# Side-chain swaps in a minibinder for a Dyadobacter DUF4468 domain-containing protein

Target sequence: MKRFLFSTTLIFSLHLFTPGFAQKPGLPYNRFTGEITQTKTVQTGQSRDKTFSAIKGWITKTYPNYREVVRAEDMSSGHFIIQDREPIVSERFKSFSYRVTIDVKDGNYTCTINNVKTLSPGSATYMSADMDFSNMGMYGQDIDDTSRQISITKNKKVLAKLYKKRRVLKSFLLDYNKSHNKMCLQFNMIQNGILEAVSGVSSLAAN

Starting binder, 72 residues: DREKIIYYIFKNKKYERAGIKLLEKFKKEGNEDAAVALEYLKKGKSLRARGMARSFVRKNFERFEKEYEEAK

Computed backbone of the complex, before any changes:
Amino acid sequence: MKRFLFSTTLIFSLHLFTPGFAQKPGLPYNRFTGEITQTKTVQTGQSRDKTFSAIKGWITKTYPNYREVVRAEDMSSGHFIIQDREPIVSERFKSFSYRVTIDVKDGNYTCTINNVKTLSPGSATYMSADMDFSNMGMYGQDIDDTSRQISITKNKKVLAKLYKKRRVLKSFLLDYNKSHNKMCLQFNMIQNGILEAVSGVSSLAAN
Amino acid sequence: DREKIIYYIFKNKKYERAGIKLLEKFKKEGNEDAAVALEYLKKGKSLRARGMARSFVRKNFERFEKEYEEAK
């Protein structure tokens, strides 16, 4: 999948050292699929059942529309799936959606956030966020190209169009960065919220 | 080399036709991301619409090349 964008094993190291998108985002990309995925495993020092109950309590407090967002809840396997969405305060993004998968075992839980999609104003269909955000570097190239054209252009009508184009490109890239940061904040709040809920019931959470 | 073709896809009419044709084929195969990319392109070749098409072509470059050769 991501030989250039997402790096292969050896090329990953080289991509990480080159100026590129892989070293900037706060969201973890899967290096092989390019999918935005955040996974954390937390050692709890307590039984699966106690941890499961603590997490269920957190979900109930966090999601008043519990029935609409919890897509799987299985006490016997220690499994939750949450599918939810959040608004984005952005000109070019209306909302994003995501999936939270929680696997609870004796002594630990794993929380994975993935299946991230975005919705634009005027669209009825969500699109994969990795498809939407993977081109941020090319927008920077467009800005550089436009600046180069501005520097060699004397015609006032062409110049005005070029300045407008560059302003739009910069606004667009800034909007993408703001939306990316809001996703990071949301996912961190989920991970920390679960951790706090579980830590409140365990004196042996030494990880 | 590959990334140069992808970057300039909408500055070359033959590349553009091949990219759109690729999206149409994937949409017919049931790919929802291709359908969304085409939806945005129908609304105009905005910066976002072109970026989505580029991402799709990048992930499917071999099929894109086949479409380009056929579209000559």

The site is a largely helical face of the target, bordered by loops. The binder's helix 3 lies along the target stretch from Ser120 to Ser128, its helix 4 runs past target Met131, Asn135 and Phe172, and its helix 1 reaches target Met138 and Asp142.

All structures and binding changes here come from a model's assessment of each variant, not from measurement. Each trial makes its swaps in the template, the best binder so far, and is compared with it.

## Trial 1

What does R48I do to complex formation?

Prediction: Complex formation is disfavoured. The binder's Arg48, on helix 4, forms a salt bridge with target Asp132, hydrogen-bonds to Ser120, Tyr176 and the Arg92 backbone, and rests against Phe93 and Phe172. With isoleucine, the model cannot place the binder reliably, probably because a short hydrocarbon supplies neither the charge nor the hydrogen bonds.

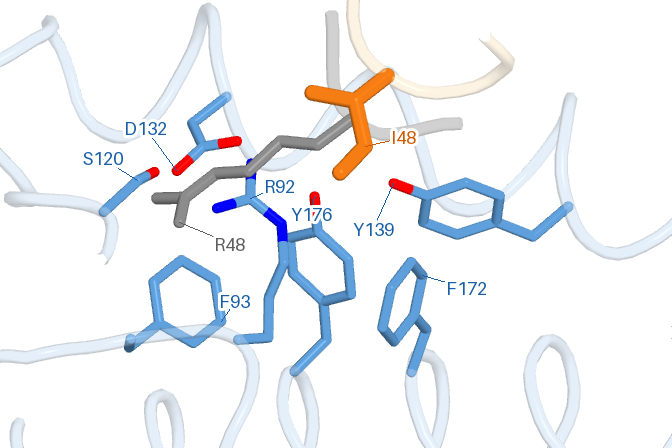
R48I, with the old side chain in gray, the new in orange, and target residues including Ser120, Asp132 and Phe172 in blue. Each close-up shows one of several predicted models, with close polar atoms joined by dashes; the description keeps to bonds found in a majority of the models.

## Trial 2

Is R48N a swap I would regret ordering?

Prediction: Probably, as binding is expected to weaken. Asparagine can donate hydrogen bonds, but it is neutral and much shorter than arginine, and the binder's placement is again uncertain. Polarity alone seems insufficient to link target Ser120 and Asp132.

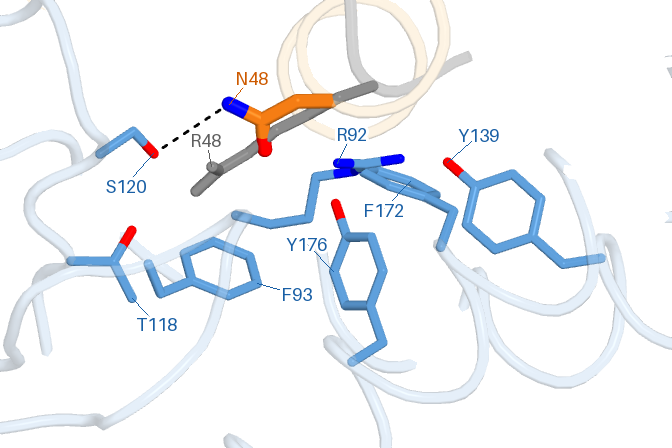
R48N amid target Arg92, Phe93, Ser120 and Phe172.

## Trial 3

Would the binder bind better or worse after Y40H, R48N and M52V?

Prediction: Worse, with no dependable binding geometry. In the template, binder Tyr40 hydrogen-bonds to target Ser120 and touches Ser123, while binder Met52 leans on target Met127. Both become shorter, but R48N is unfavourable on its own, so their effects are unclear.

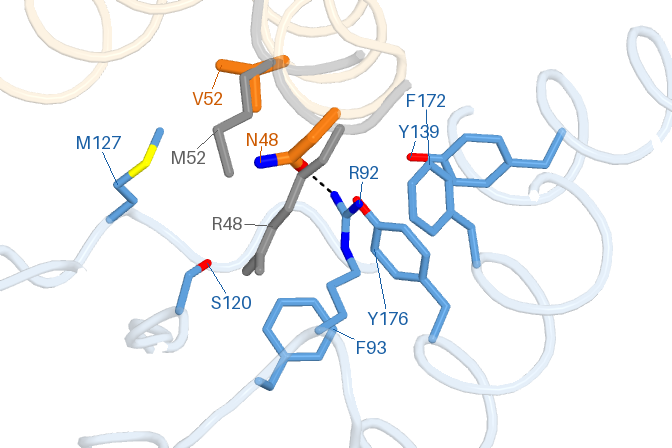
R48N and M52V with target Ser120, Met127 and Phe172.

## Trial 4

How do Y7T and V36I affect the bound state?

Prediction: The bound state is stabilised. On binder helix 3, Ile36 meets target Thr125 and Met127 as valine did, and its extra carbon may improve the fit. On helix 1, Thr7 gives up tyrosine's contact with target Met138 and hydrogen bond to Asp142. Binder Lys43 also loses its hydrogen bond to the target's Gly122 backbone. The contacts do not explain the gain, and neither swap is tested alone. Both enter the template.

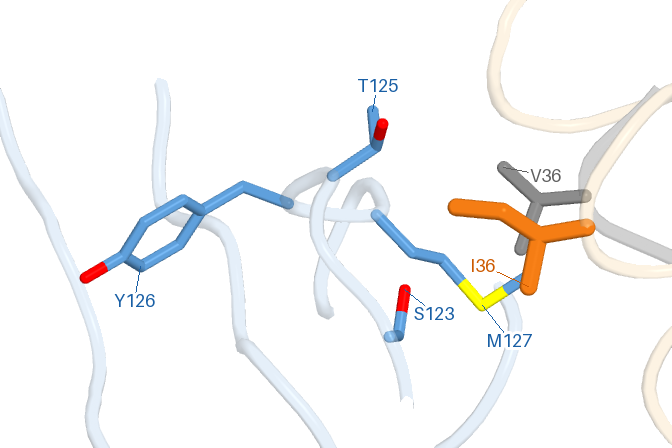
V36I beside target Thr125, Tyr126 and Met127.

## Trial 5

Do L47F and K59I rate as positive, negative or null for affinity?

Prediction: Strongly negative, most likely. On binder helix 4, Leu47 sits against target Tyr139 and Lys59 pairs with target Asp130. The variant has no trustworthy docked position. Phenylalanine may crowd the leucine's space, and isoleucine cannot form the salt bridge, so either could be responsible.

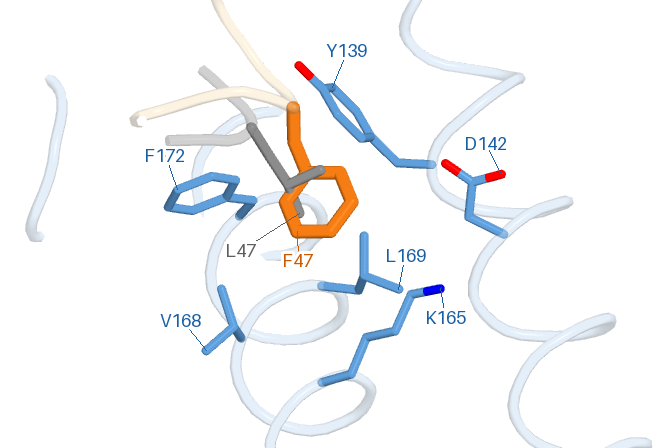
L47F near target Tyr139, Leu169 and Phe172.

## Trial 6

Is binding enhanced by E32K, D33N and L47F?

Prediction: No, it is greatly diminished, and the model settles on no clear arrangement. In the template, binder Glu32 touches target Thr125, while binder Asp33 hydrogen-bonds to the side chain and backbone of target Ser128 and contacts Met131. Asparagine is probably a weaker acceptor there, and lysine reverses a charge. L47F recurs from the previous trial, which makes it a suspect without isolating it.

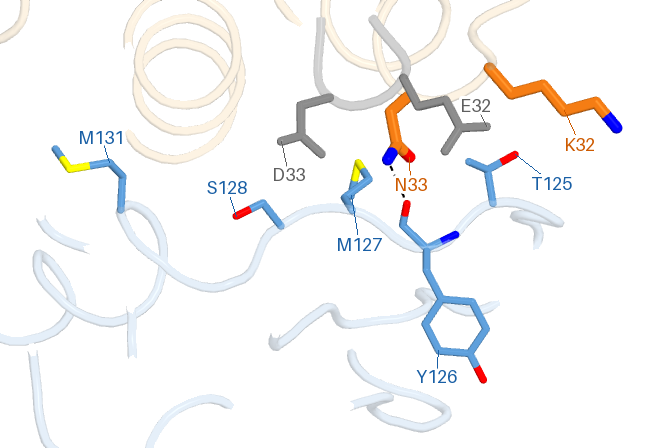
D33N and E32K along target Thr125, Ser128 and Met131.

## Trial 7

What happens to complex formation with Y40L, R54L and S55T?

Prediction: It is strongly disfavoured, leaving the binder's position unresolved. Binder Tyr40 and Arg54 only graze target Ser120 and Met138, respectively. Binder Ser55 is more engaged, nestling against target Met131 and hydrogen-bonding to its backbone and to Ser134. Threonine's added methyl group may not fit so close to the target helix, though the leucines could also contribute.

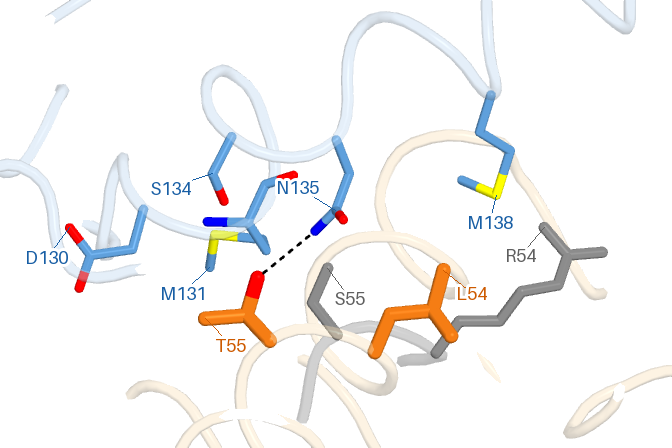
S55T and R54L facing target Met131, Ser134 and Met138.

## Trial 8

Would I regret ordering M52S?

Prediction: Very probably, since modelled binding gets much worse. The binder's Met52 offers a nonpolar surface to target Met127, and with serine no convincing complex emerges. A small polar side chain likely leaves that methionine poorly covered.

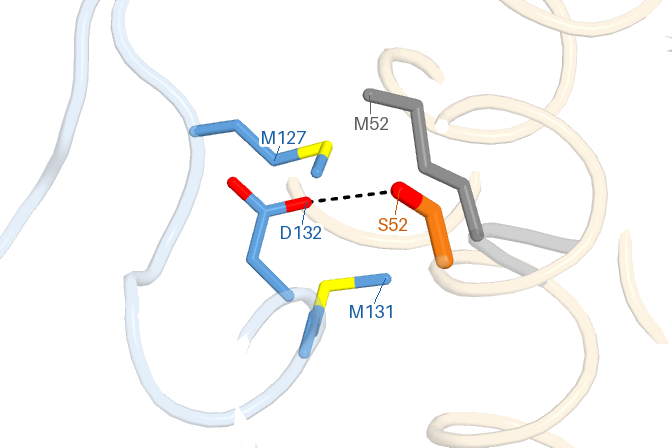
M52S opposite target Met127, Met131 and Asp132.

## Trial 9

Is binding better or worse after M52L and N60H?

Prediction: Better. Binder Leu52 keeps methionine's contact with target Met127 and adds Met131 and Asp132, while binder Leu47 gains contact with target Phe172. Binder position 60, in a loop, has no lasting target contact before or after. Fuller packing by leucine is the likelier cause, although it is not tested alone. Both swaps are carried forward.

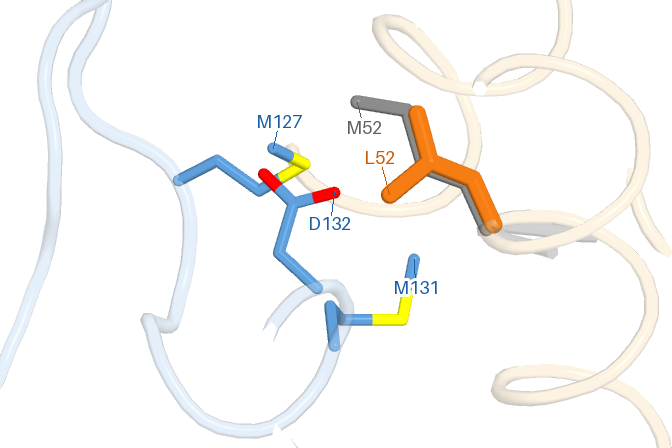
M52L among target Met127, Met131 and Asp132.

## Trial 10

What is the impact of R54E on the bound state?

Prediction: The bound state is destabilised. At binder position 54, glutamate brushes target Met138 just as arginine did, and binder Arg48 loses contact with target Phe93. These small changes offer little explanation. A negative charge may be unwelcome near a target helix that carries Asp132 and Asp142.

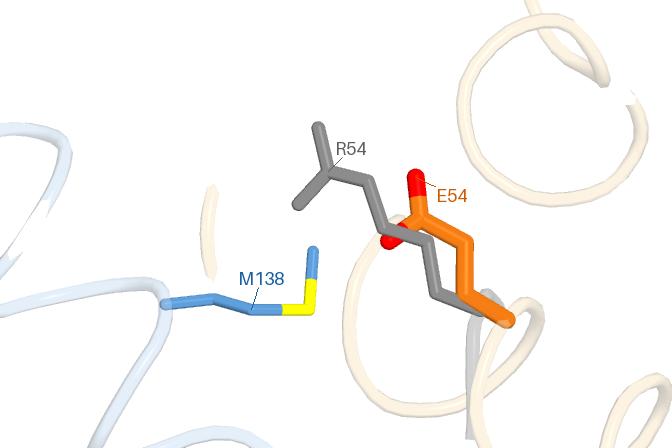
R54E next to target Met138.

## Trial 11

Is I36H positive, negative or null for affinity?

Prediction: Positive, most likely. Binder Ile36 makes only packing contacts, with target Thr125 and Met127. Histidine lies against Tyr126 and Met127 and adds hydrogen bonds to the Thr125 side chain and the backbone of Thr125 and Tyr126. A polar ring seems to suit a loop with backbone groups free to bond. His36 joins the template.

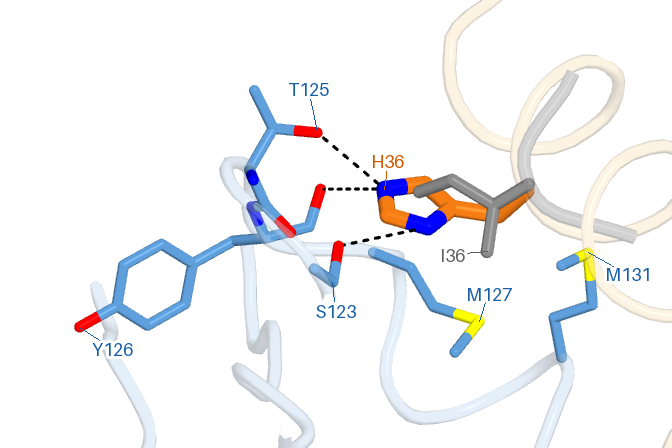
I36H against target Thr125, Tyr126 and Met127.

## Trial 12

Does R48H enhance binding to the target?

Prediction: No, binding is sharply diminished, and the docking becomes unreliable. Binder Arg48 links target Asp132, Ser120 and Tyr176 while resting on Phe93 and Phe172. Histidine is shorter and mostly uncharged at neutral pH. Like isoleucine and asparagine, it apparently lacks the required combination of reach and charge.

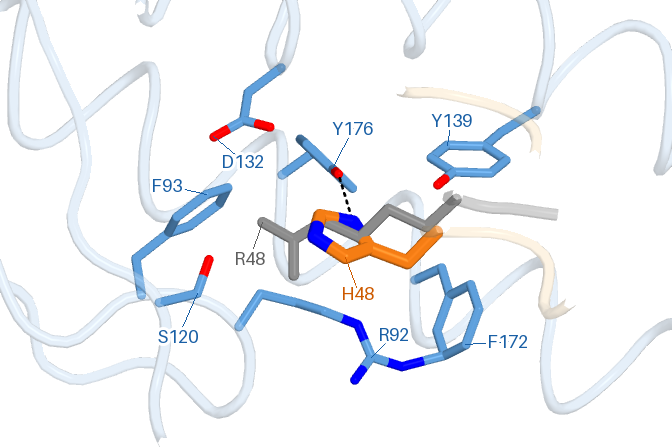
R48H surrounded by target Ser120, Asp132, Phe172 and Tyr176.

## Trial 13

How does complex formation respond to L47I and R54F?

Prediction: It is strongly disfavoured. Binder Ile47 touches the same target residues as leucine, Tyr139, Leu169 and Phe172, and binder Phe54 makes firmer contact with target Met138 than arginine did. However, the binder shifts on the target. Isoleucine branches closer to the backbone and might force that adjustment, but the contacts do not show which swap is responsible.

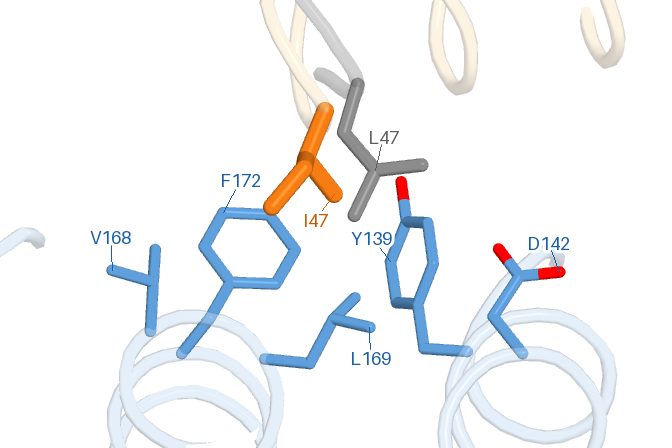
L47I beside target Tyr139, Leu169 and Phe172.

## Trial 14

Is T7R an order I would come to regret?

Prediction: No, binding is expected to improve. Binder Thr7 makes no persistent target contact, whereas arginine reaches target Met138, hydrogen-bonds to Gln141 and forms salt bridges with Asp142 and Asp145. A long, positive side chain appears to suit this acidic patch, even though binder Arg48 lets go of target Phe93 and Tyr176. The template takes Arg7.

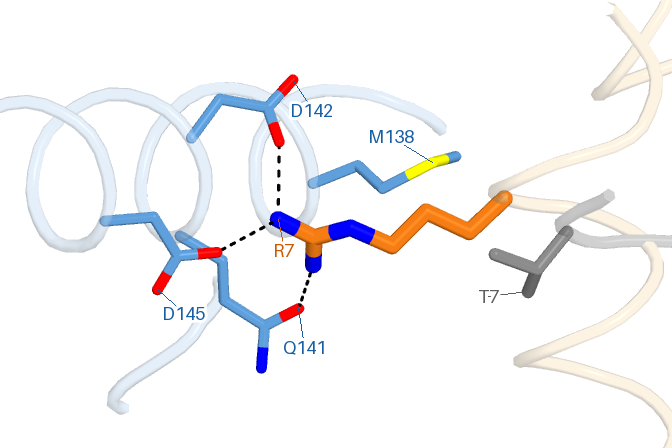
T7R with target Met138, Gln141, Asp142 and Asp145.

## Trial 15

Does the binder hold the target more or less tightly after S46T, R54Y and K72L?

Prediction: More tightly. Binder Tyr54 rests on target Met138, as arginine does in the current template, and aromatic rings often pair well with methionine. Binder loop positions 46 and 72 have no regular target contact before or after, and binder Arg7 loses its links to target Gln141 and Asp145. The source of the gain is unclear, especially as the similar Phe54 appeared in a much poorer variant. All three swaps are kept.

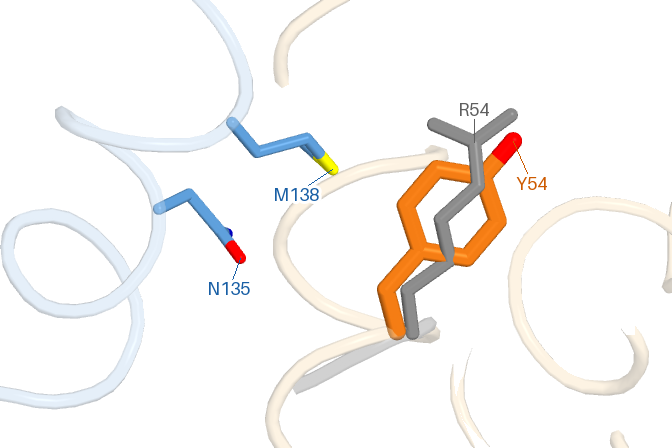
R54Y near target Asn135 and Met138, with the old binder laid onto the new pose.

## Trial 16

What do R2Y and L52I mean for the bound state?

Prediction: It is greatly destabilised. Binder Tyr2 loses arginine's faint contact with target Leu5, while binder Ile52 retains leucine's target neighbours, Met127, Met131 and Asp132. Binder Arg48 regains its hydrogen bond to target Tyr176 but leaves Arg92, binder Leu47 leaves target Leu169, and binder Arg58 loses a hydrogen bond to target Asn135. Isoleucine's shape may disturb the seating of helix 4, though R2Y cannot be ruled out.

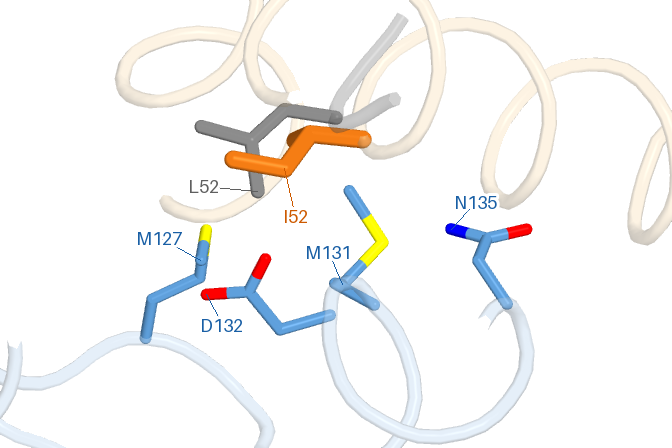
L52I among target Met127, Met131, Asp132 and Asn135.

## The final design

The best binder comes from trial 15 and carries Y7R, V36H, S46T, M52L, R54Y, N60H and K72L relative to the start. It is predicted to bind far better than the starting design, with a confidently modelled interface.

Final sequence: DREKIIRYIFKNKKYERAGIKLLEKFKKEGNEDAAHALEYLKKGKTLRARGLAYSFVRKHFERFEKEYEEAL

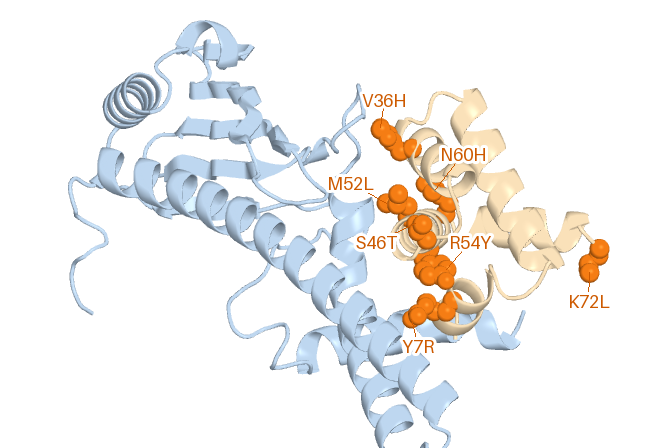
The whole final complex, with the target in pale blue, the binder in pale orange and side chains that differ from the start as orange spheres.

## What does this target want from a binder?

The predictions favour an interface built on binder helix 4, with arginine at position 48 to reach target Asp132 and Ser120 and leucine at 52 against target Met127 and Met131. On either flank, they favour histidine at binder position 36 to hydrogen-bond with the target loop at Thr125 and Tyr126, and arginine at 7 to pair with target Asp142.

The best model also has binder Leu47 against target Leu169 and Phe172, Tyr54 on Met138, and Lys59 paired with Asp130. Binder Asp33, Tyr40 and Ser55 hydrogen-bond to target Ser128, Ser120 and Ser134, respectively. These residues seem worth keeping, although the evidence for them comes from combined swaps.

The predictions argue most directly against shorter, neutral side chains at binder position 48, serine at 52 and glutamate at 54. More tentatively, they disfavour phenylalanine at 47 and the beta-branched residues isoleucine, valine or threonine where tried at 47, 52 and 55. Along this helix, shape appears to matter even when the chemistry hardly changes.